# Mutating a minibinder against a deazaflavin-dependent nitroreductase

The target is a nitroreductase family deazaflavin-dependent oxidoreductase from Actinomycetes.

Target sequence: MTDTTEDGHEDFIAWTIREFRENHGKVGGPFEGAPLLLLHTRGAKTGQPRIHPMMYLADGPRYLVFASKAGADRNPAWYHNLLAHSTSTIEVGDRRIDVTATELHGADRDRQYAEQARRYPGFAGYERKTQRVIPVIALTPVQSSATDQPEGDSA

Starting binder: EEEEEDEKVEEVFSKVKKLKNFKDYLELFDENTGVSFEKLYKKSGGEKDPEIKEKVFYFFALAKLQLNQ

Here is the predicted structure of the unmutated complex.
């Protein structure tokens, strides 16, 4: 394990990304078993590429991510980036998957947040710390071709 | 005041030393988001046990993940 904290400029996020990529989407030690992905966004104002490691909840073919920011009163930057540029890429395991981001609302949002909080009670704690309705974003893989062609599908 | 903050930091540090799995790390973080991570990290610099140092490192990595998600 590489320990870079002694430099005084430790970038724990950069370390997490490196571990994720070097270990097939797994960050070692106590992170074993945690469902993590790397979300690629473009800065809403700058257009600069950004990479955000985060927890996800699998929902059939979709990956749900939670703009929780540990219960802070403001949405995280990646949420705003996805609103500005809703097509993006995620890394899960060893795969890169192109996705379209859509925000869940109402009862659907509430149900999915409750499931995350059931699995990880800390997320219920985040919800109690803020008046903000924590956004839940569905990341849906982009299909490679149109699906309404009953016969002429050429590959 | 400062004594209470130092006592809280010591309490959290002793709990970090006992952590084993992801859910426990996340729960401790959630219960203690108001604790000075700077003081906690500084306190860990005096720790001689490499396993305990590793646990503190992972706790900070988790904290940063949650704070940025």
């Amino acid at each position: 394990m590489t320990d870079t904290t002694e430099d005084g400029h430790e970038d724990f996020i950069a370390w997490t990304i490196r571990e994720f990529r070097e270990n097939h989407g797994k960050v070692g030690g106590p992170f074993e078993g945690a469902p993590l992905l790397l979300l690629h966004t473009r800065g809403a104002k700058t257009g600069q590429p950004r990479i955000h490691p985060m927890m996800y909840l699998a929902d059939g073919p979709r990956y749900l991510v939670f703009a929780s920011k540990a219960g802070a009163d403001r949405n995280p930057a990646w949420y705003h980036n996805l609103l500005a540029h809703s097509t993006s890429t995620i890394e899960v395991g060893d795969r890169r998957i192109d996705v379209t981001a859509t925000e869940l609302h109402g009862a659907d949002r509430d149900r999915q947040y409750a499931e995350q909080a059931r699995r990880y009670p800390g997320f219920a704690g985040y919800e109690r710390k803020t008046q903000r309705v924590i956004p839940v974003i569905a990341l849906t893989p982009v299909q490679s071709s149109a699906t309404d062609q009953p016969e002429g599908d050429s590959a | 005041e400062e004594e209470e903050e130092d006592e809280k930091v010591e309490e959290v540090f002793s709990k970090v030393k006992k952590l084993k799995n992801f859910k426990d790390y996340l729960e401790l973080f959630d219960e203690n988001t108001g604790v000075s991570f700077e003081k906690l990290y500084k306190k860990s610099g005096g720790e001689k046990d490499p396993e305990i140092k590793e646990k503190v490192f992972y706790f900070f990595a988790l904290a940063k993940l949650q704070l940025n998600q």

Every structure and binding outcome here is a prediction, and none comes from measurement.

## Step 1: Gln69 to Tyr

Problem: The starting binder is the first parent. What happens when its last residue, Gln69, becomes Tyr?

Solution: Predicted affinity falls. Gln69 hydrogen-bonds to the backbone of target Met55 and Phe66. Tyrosine gives up those bonds and lies against target His52, Pro53 and Trp78, suggesting that a ring cannot replace the slim, polar amide.

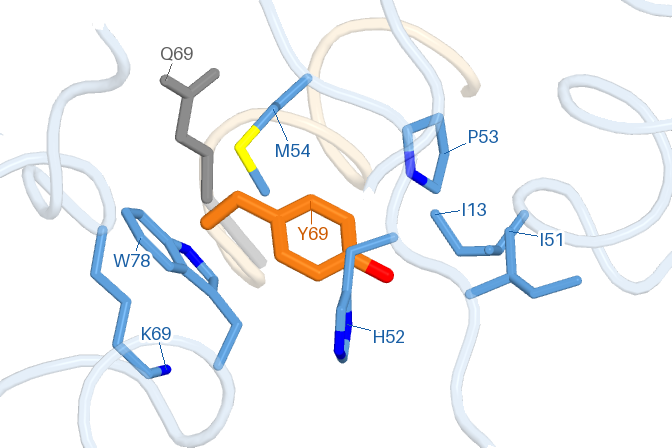
Gln69 to Tyr near target His52, Pro53 and Trp78, with the old side chain gray, the new one orange and target residues blue. These views use one predicted model apiece and draw its polar contacts as dashes; the text follows the consensus of the predictions, so the two can differ.

## Step 2: Asn68 to Glu

Problem: Does Asn68 to Glu, at the end of binder helix 4, help?

Solution: Predicted binding is about the same. Asparagine only grazes target Ile13, Pro76 and Trp78. Glutamate reaches Ile13 but finds no partner for its charge. The parent stays.

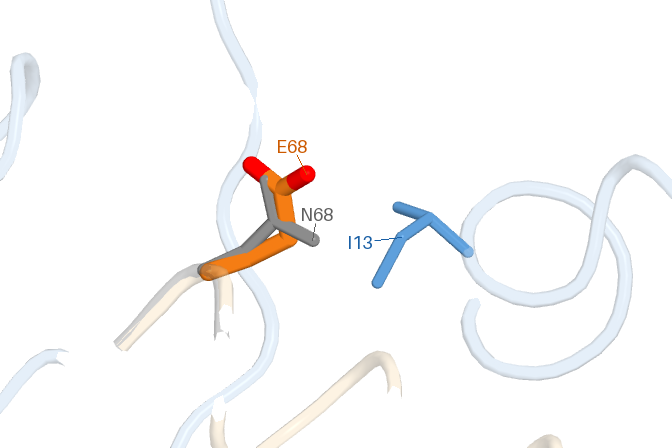
Asn68 to Glu beside target Ile13.

## Step 3: Asp30 to Ser, Leu62 to Phe

Problem: How does the binder fare with Asp30 to Ser in helix 2 and Leu62 to Phe in helix 4?

Solution: The pair is computed to be unfavorable. Serine loses aspartate's contacts, including a salt bridge to target Lys129. Phe62 touches target Pro30 as well as Phe31, while binder Phe22 loses both, perhaps through crowding. Either mutation could be responsible.

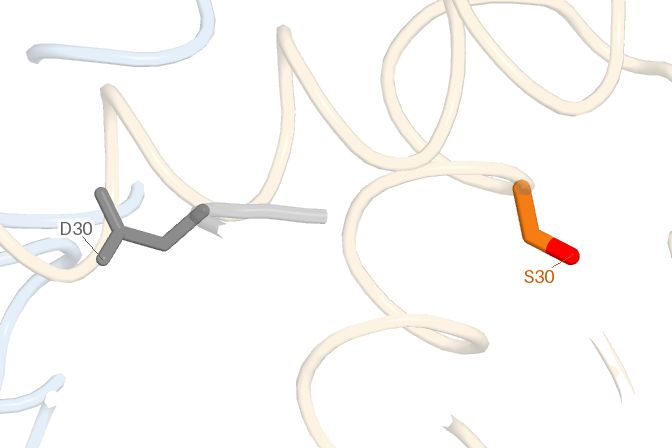
Asp30 to Ser, with the parent laid onto the new pose and no target residue near enough to draw.

## Step 4: Phe57 to Ala

Problem: What does trimming Phe57 to Ala in binder helix 4 do?

Solution: Predicted affinity holds steady. The ring rests against target Phe12 and Trp15, which alanine hardly reaches. Gains elsewhere, including a hydrogen bond from binder Thr33 to target Lys129, may compensate. The mutation is not kept.

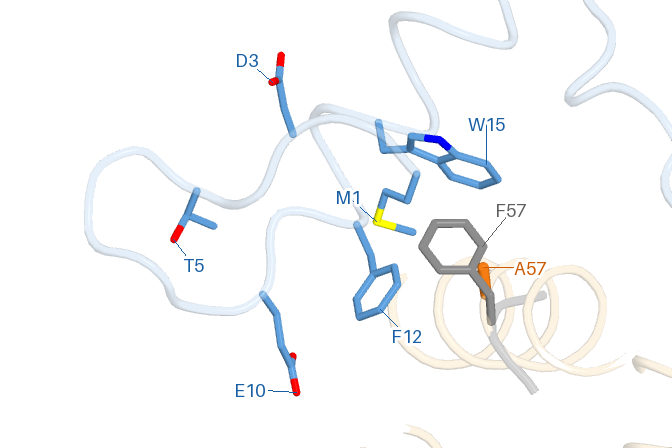
Phe57 to Ala near target Phe12 and Trp15.

## Step 5: Leu67 to His

Problem: Does the binder benefit from Leu67 to His, late in helix 4?

Solution: There is no clear change in predicted binding, and the parent stays. Histidine adds contact with target Ala70, but both residues bond to target Lys69 through their own backbone, which needs no particular side chain.

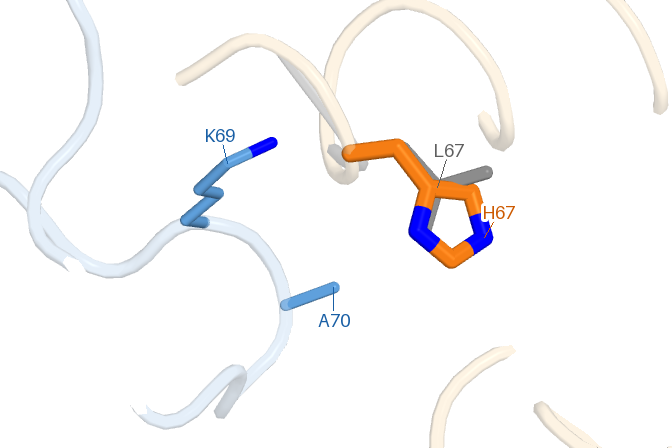
Leu67 to His beside target Lys69 and Ala70.

## Step 6: Phe57 to His, Ala61 to Gly

Problem: What follows from Phe57 to His and Ala61 to Gly, a turn apart in binder helix 4?

Solution: Predicted affinity falls sharply, and the complex cannot be modelled reliably. In the parent, Phe57 meets target Phe12 and Trp15, and Ala61 meets Trp15 and Phe31. Since position 57 tolerates alanine, suspicion falls on glycine, which removes a methyl group and tends to destabilize helices. Histidine is not cleared, however.

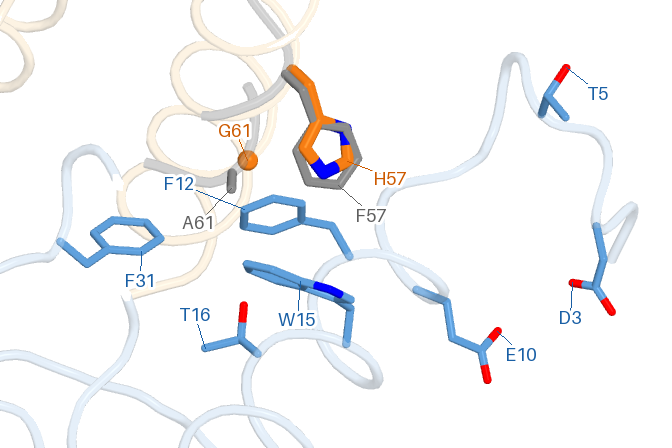
Phe57 to His and Ala61 to Gly near target Phe12, Trp15 and Phe31.

## Step 7: Asp30 to Thr, Phe60 to Leu

Problem: How do Asp30 to Thr in binder helix 2 and Phe60 to Leu in helix 4 fare together?

Solution: Predicted binding is much weaker, with no dependable pose to inspect. Threonine cannot form aspartate's salt bridge to target Lys129, and its branched side chain suits helices poorly. Leucine replaces a ring that touches target Phe12. This step alone cannot separate the effects.

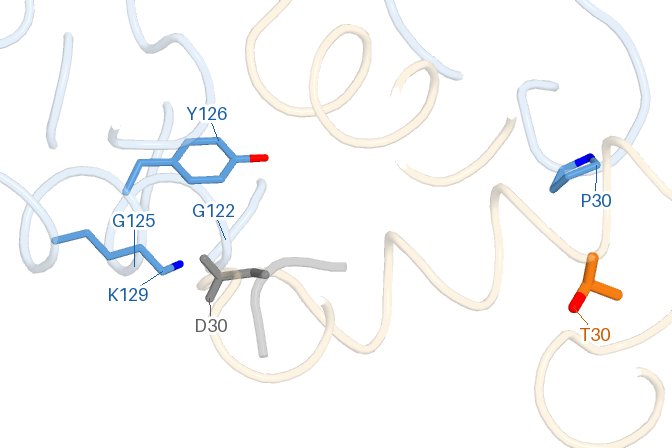
Asp30 to Thr near target Gly122, Tyr126 and Lys129, with the variant laid onto the parent's pose.

## Step 8: Lys20 to Ile, Asp30 to Met

Problem: What about Lys20 to Ile, in a binder loop, with Asp30 to Met?

Solution: Predicted affinity is essentially unchanged, so neither is kept. Ile20 brushes target Pro30, where lysine makes no lasting contact. Met30 trades the salt bridge for contact with target Gly122 and Tyr126, while binder Thr33 bonds to target Lys129. The bridge thus appears replaceable.

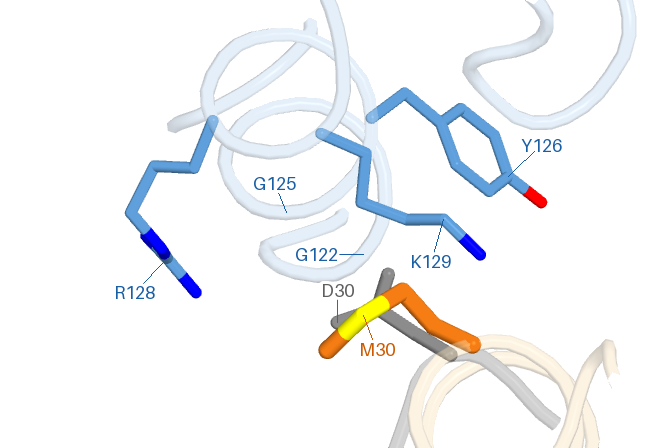
Asp30 to Met near target Gly122, Tyr126 and Lys129.

## Step 9: Phe60 to Leu

Problem: What does Phe60 to Leu do to the binder on its own?

Solution: Predicted affinity rises, making this the new parent. Both side chains touch target Phe12, but the smaller leucine may let neighbors settle closer: binder Tyr41 now reaches Phe12, and binder Leu26 reaches target Met55. This points to Thr30, alone or in combination, as the trouble in step 7.

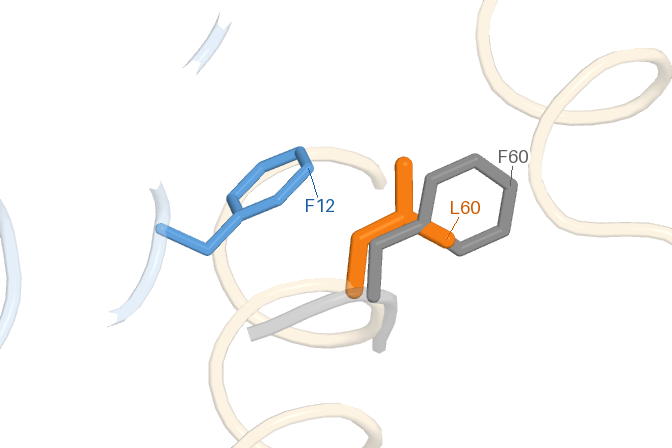
Phe60 to Leu beside target Phe12.

## Step 10: Tyr41 to Arg, Asn68 to Asp

Problem: How does the binder respond to Tyr41 to Arg in helix 3 with Asn68 to Asp?

Solution: Predicted binding is stronger, and both mutations enter the parent. Arg41 keeps tyrosine's contact with target Phe12 but loses Asp7, while Asp68 remains as peripheral as asparagine. Arginine may suit the target's acidic N-terminal stretch, though no salt bridge appears. These contacts do not clearly explain the gain.

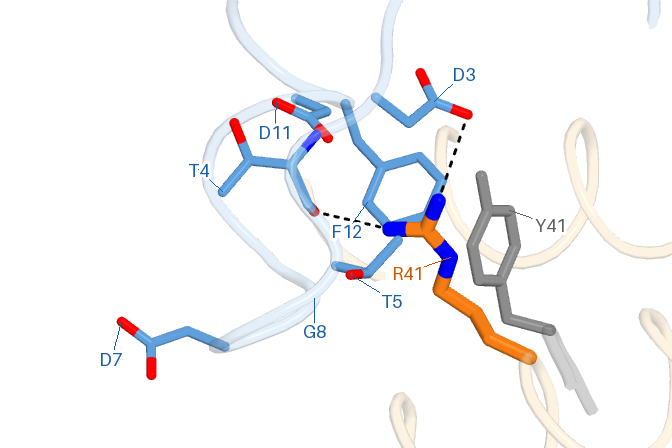
Tyr41 to Arg near target Asp7, Asp11 and Phe12.

## Step 11: Leu62 to Val, Gln66 to Met

Problem: What comes of Leu62 to Val and Gln66 to Met, both in binder helix 4?

Solution: The pair is computed to be highly unfavorable, and the binder's placement becomes uncertain. In the parent, Leu62 covers target Pro30 and Phe31, and Gln66 hydrogen-bonds to target Tyr126. Valine is shorter and less suited to a helix, while methionine lacks the amide. The blame cannot be assigned from this pair alone.

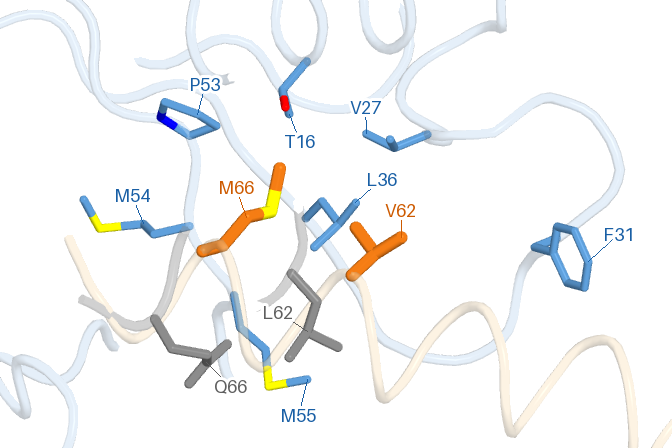
Leu62 to Val and Gln66 to Met near target Phe31, Pro53 and Met55.

## Step 12: Thr33 to Lys, Lys64 to Tyr

Problem: Is anything gained by Thr33 to Lys in a binder loop with Lys64 to Tyr in helix 4?

Solution: Predicted affinity falls. Lys33 sits closer than threonine to target Ala70 and Lys129, bringing like charges together. Tyr64 keeps lysine's contacts with target His9 and Phe12 but loses Ile13. Binder Asp30 also loses its salt bridge. Either mutation might contribute.

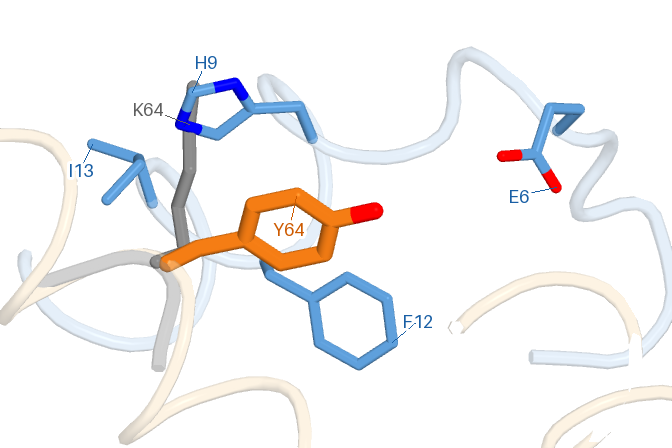
Lys64 to Tyr near target His9, Phe12 and Ile13.

## Step 13: Leu67 to Asp, Gln69 to Phe

Problem: What happens at the binder's tail with Leu67 to Asp and Gln69 to Phe?

Solution: Predicted binding is weaker. Asp67 keeps the backbone bond to target Lys69 but loses touch with Ala70. Phe69 lies against target His52, Pro53 and Trp78, giving up glutamine's bonds to Met55 and Phe66. The resemblance to step 1 implicates the ring, although aspartate may share the cost.

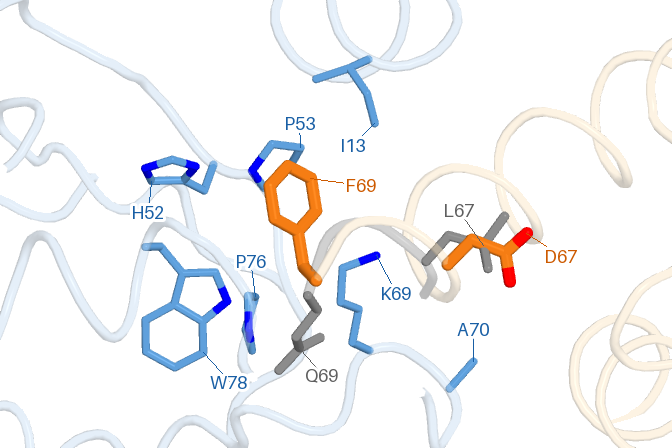
Leu67 to Asp and Gln69 to Phe near target Pro53, Lys69, Ala70 and Trp78.

## Step 14: Lys23 to Ile, Leu26 to Phe

Problem: Do Lys23 to Ile and Leu26 to Phe improve binder helix 2?

Solution: Predicted affinity stays level, and the parent stands. Leu26 touches target Tyr120, whereas Phe26 also reaches Met55, Gly122, Phe123 and Tyr126. Ile23 loses lysine's hydrogen bond to the backbone of target Arg119, which may offset the broader packing.

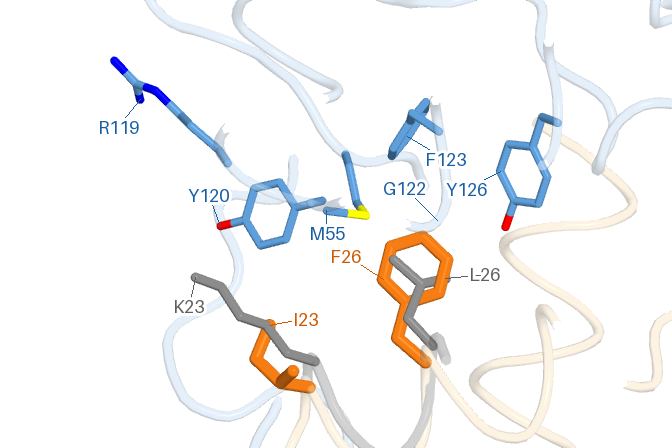
Lys23 to Ile and Leu26 to Phe near target Met55, Arg119, Tyr120 and Phe123.

## Step 15: Lys64 to Tyr

Problem: How does the binder fare with Lys64 to Tyr alone?

Solution: The mutation is computed to be unfavorable. Tyrosine gains a hydrogen bond to the backbone of target Asp7 but again loses Ile13, and binder Phe37 loses target Phe12. The ring probably fits less well than flexible lysine, and it could account for step 12 without Lys33.

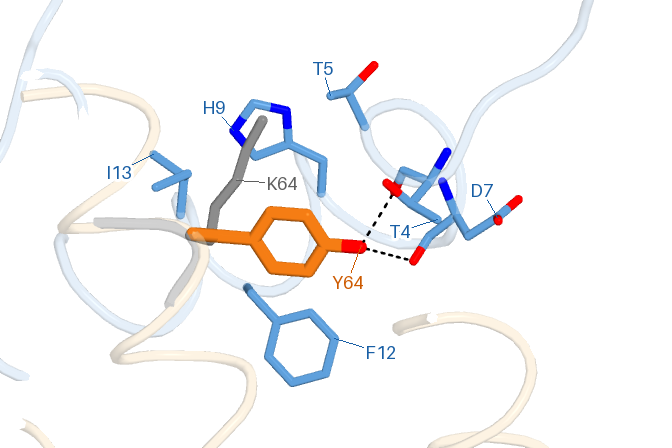
Lys64 to Tyr near target Asp7, His9, Phe12 and Ile13.

## Step 16: Leu26 to Phe, Tyr58 to Asp

Problem: What if Leu26 to Phe comes with Tyr58 to Asp in binder helix 4?

Solution: Predicted binding is comparable to the parent's, so neither is kept. Phe26 spreads out as in step 14, while Asp58 retains target Pro30 but loses tyrosine's contacts with Trp15 and Gly29. Gain and loss may cancel, or both may be small.

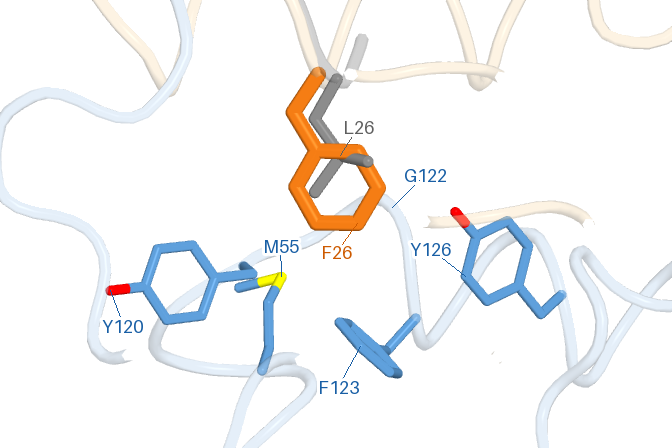
Leu26 to Phe among target Met55, Tyr120, Phe123 and Tyr126.

## Step 17: Leu60 to Phe, Ala61 to Gly

Problem: What results from reverting binder Leu60 to Phe alongside Ala61 to Gly?

Solution: Predicted affinity drops steeply. Phe60 still touches target Phe12, but Gly61 loses Trp15 and scarcely reaches Phe12 or Phe31. Binder Phe37 and Arg41 also lose Phe12. The reversal undoes step 9, and glycine probably deepens the loss, consistent with step 6.

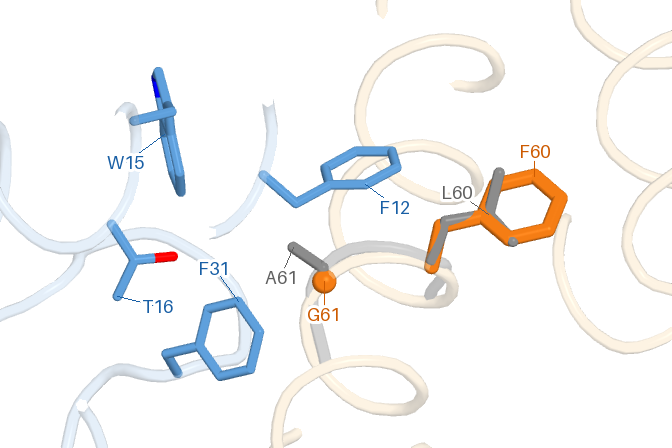
Leu60 to Phe and Ala61 to Gly near target Phe12, Trp15 and Phe31.

## Step 18: Gly45 to Lys, Gln66 to Met

Problem: How does Gly45 to Lys in binder helix 3 combine with Gln66 to Met?

Solution: The pair is computed to be favorable and is carried forward. Lys45 reaches target Asp3, where glycine has no stable contact, and may steady its helix. Met66 trades hydrogen bonds to target Ala70 and Tyr126 for nonpolar contact with Met55 and Phe123, while still touching Tyr126. Neither mutation is isolated, but methionine's tolerance here casts suspicion on Val62 in step 11.

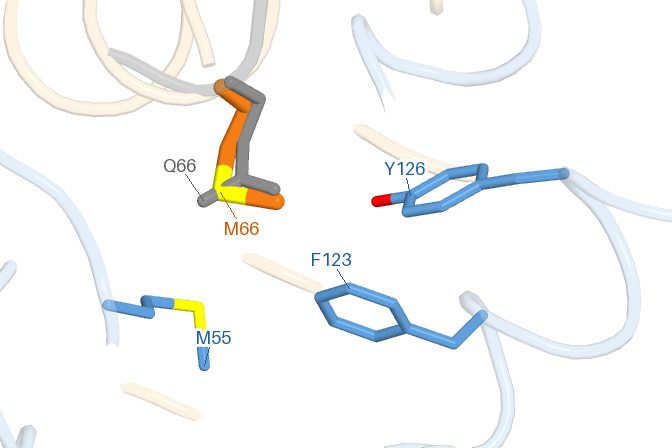
Gln66 to Met among target Met55, Phe123 and Tyr126.

## What this target wants

The best design carries Tyr41 to Arg, Gly45 to Lys, Phe60 to Leu, Gln66 to Met and Asn68 to Asp. Its interface is modelled with confidence, and its predicted binding is much stronger than the starting binder's.

Final binder: EEEEEDEKVEEVFSKVKKLKNFKDYLELFDENTGVSFEKLRKKSKGEKDPEIKEKVFYFLALAKLMLDQ

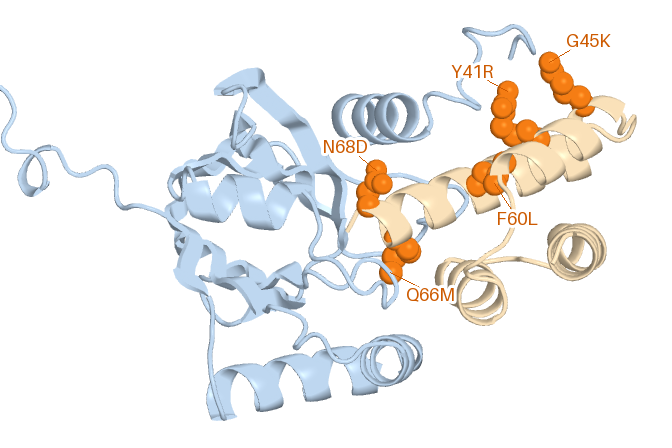
The final complex, with the target pale blue, the binder pale orange and side chains that differ from the start as orange spheres.

The predictions favor a closely fitted, largely nonpolar face on binder helix 4. Leu60 and Ala61 meet target Phe12, Leu62 and Leu65 cover target Phe31, and Met66 lies against target Met55, Phe123 and Tyr126. From helix 2, Phe22 spans target Pro30, Phe31, Met55 and Tyr120, though it is never mutated.

At the edges, the predictions favor glutamine at binder position 69 for bonding to the target's backbone, and flexible lysine at 64. Basic residues at 41 and 45, near the target's acidic N-terminus, each arrive in a favorable pair. Positions 26, 57, 58, 67 and 68 appear more forgiving.

The predictions argue against rings at binder positions 60, 64 and 69. With less certainty, since these come only in pairs, they also disfavor glycine at 61, valine or phenylalanine at 62, and serine or threonine at 30.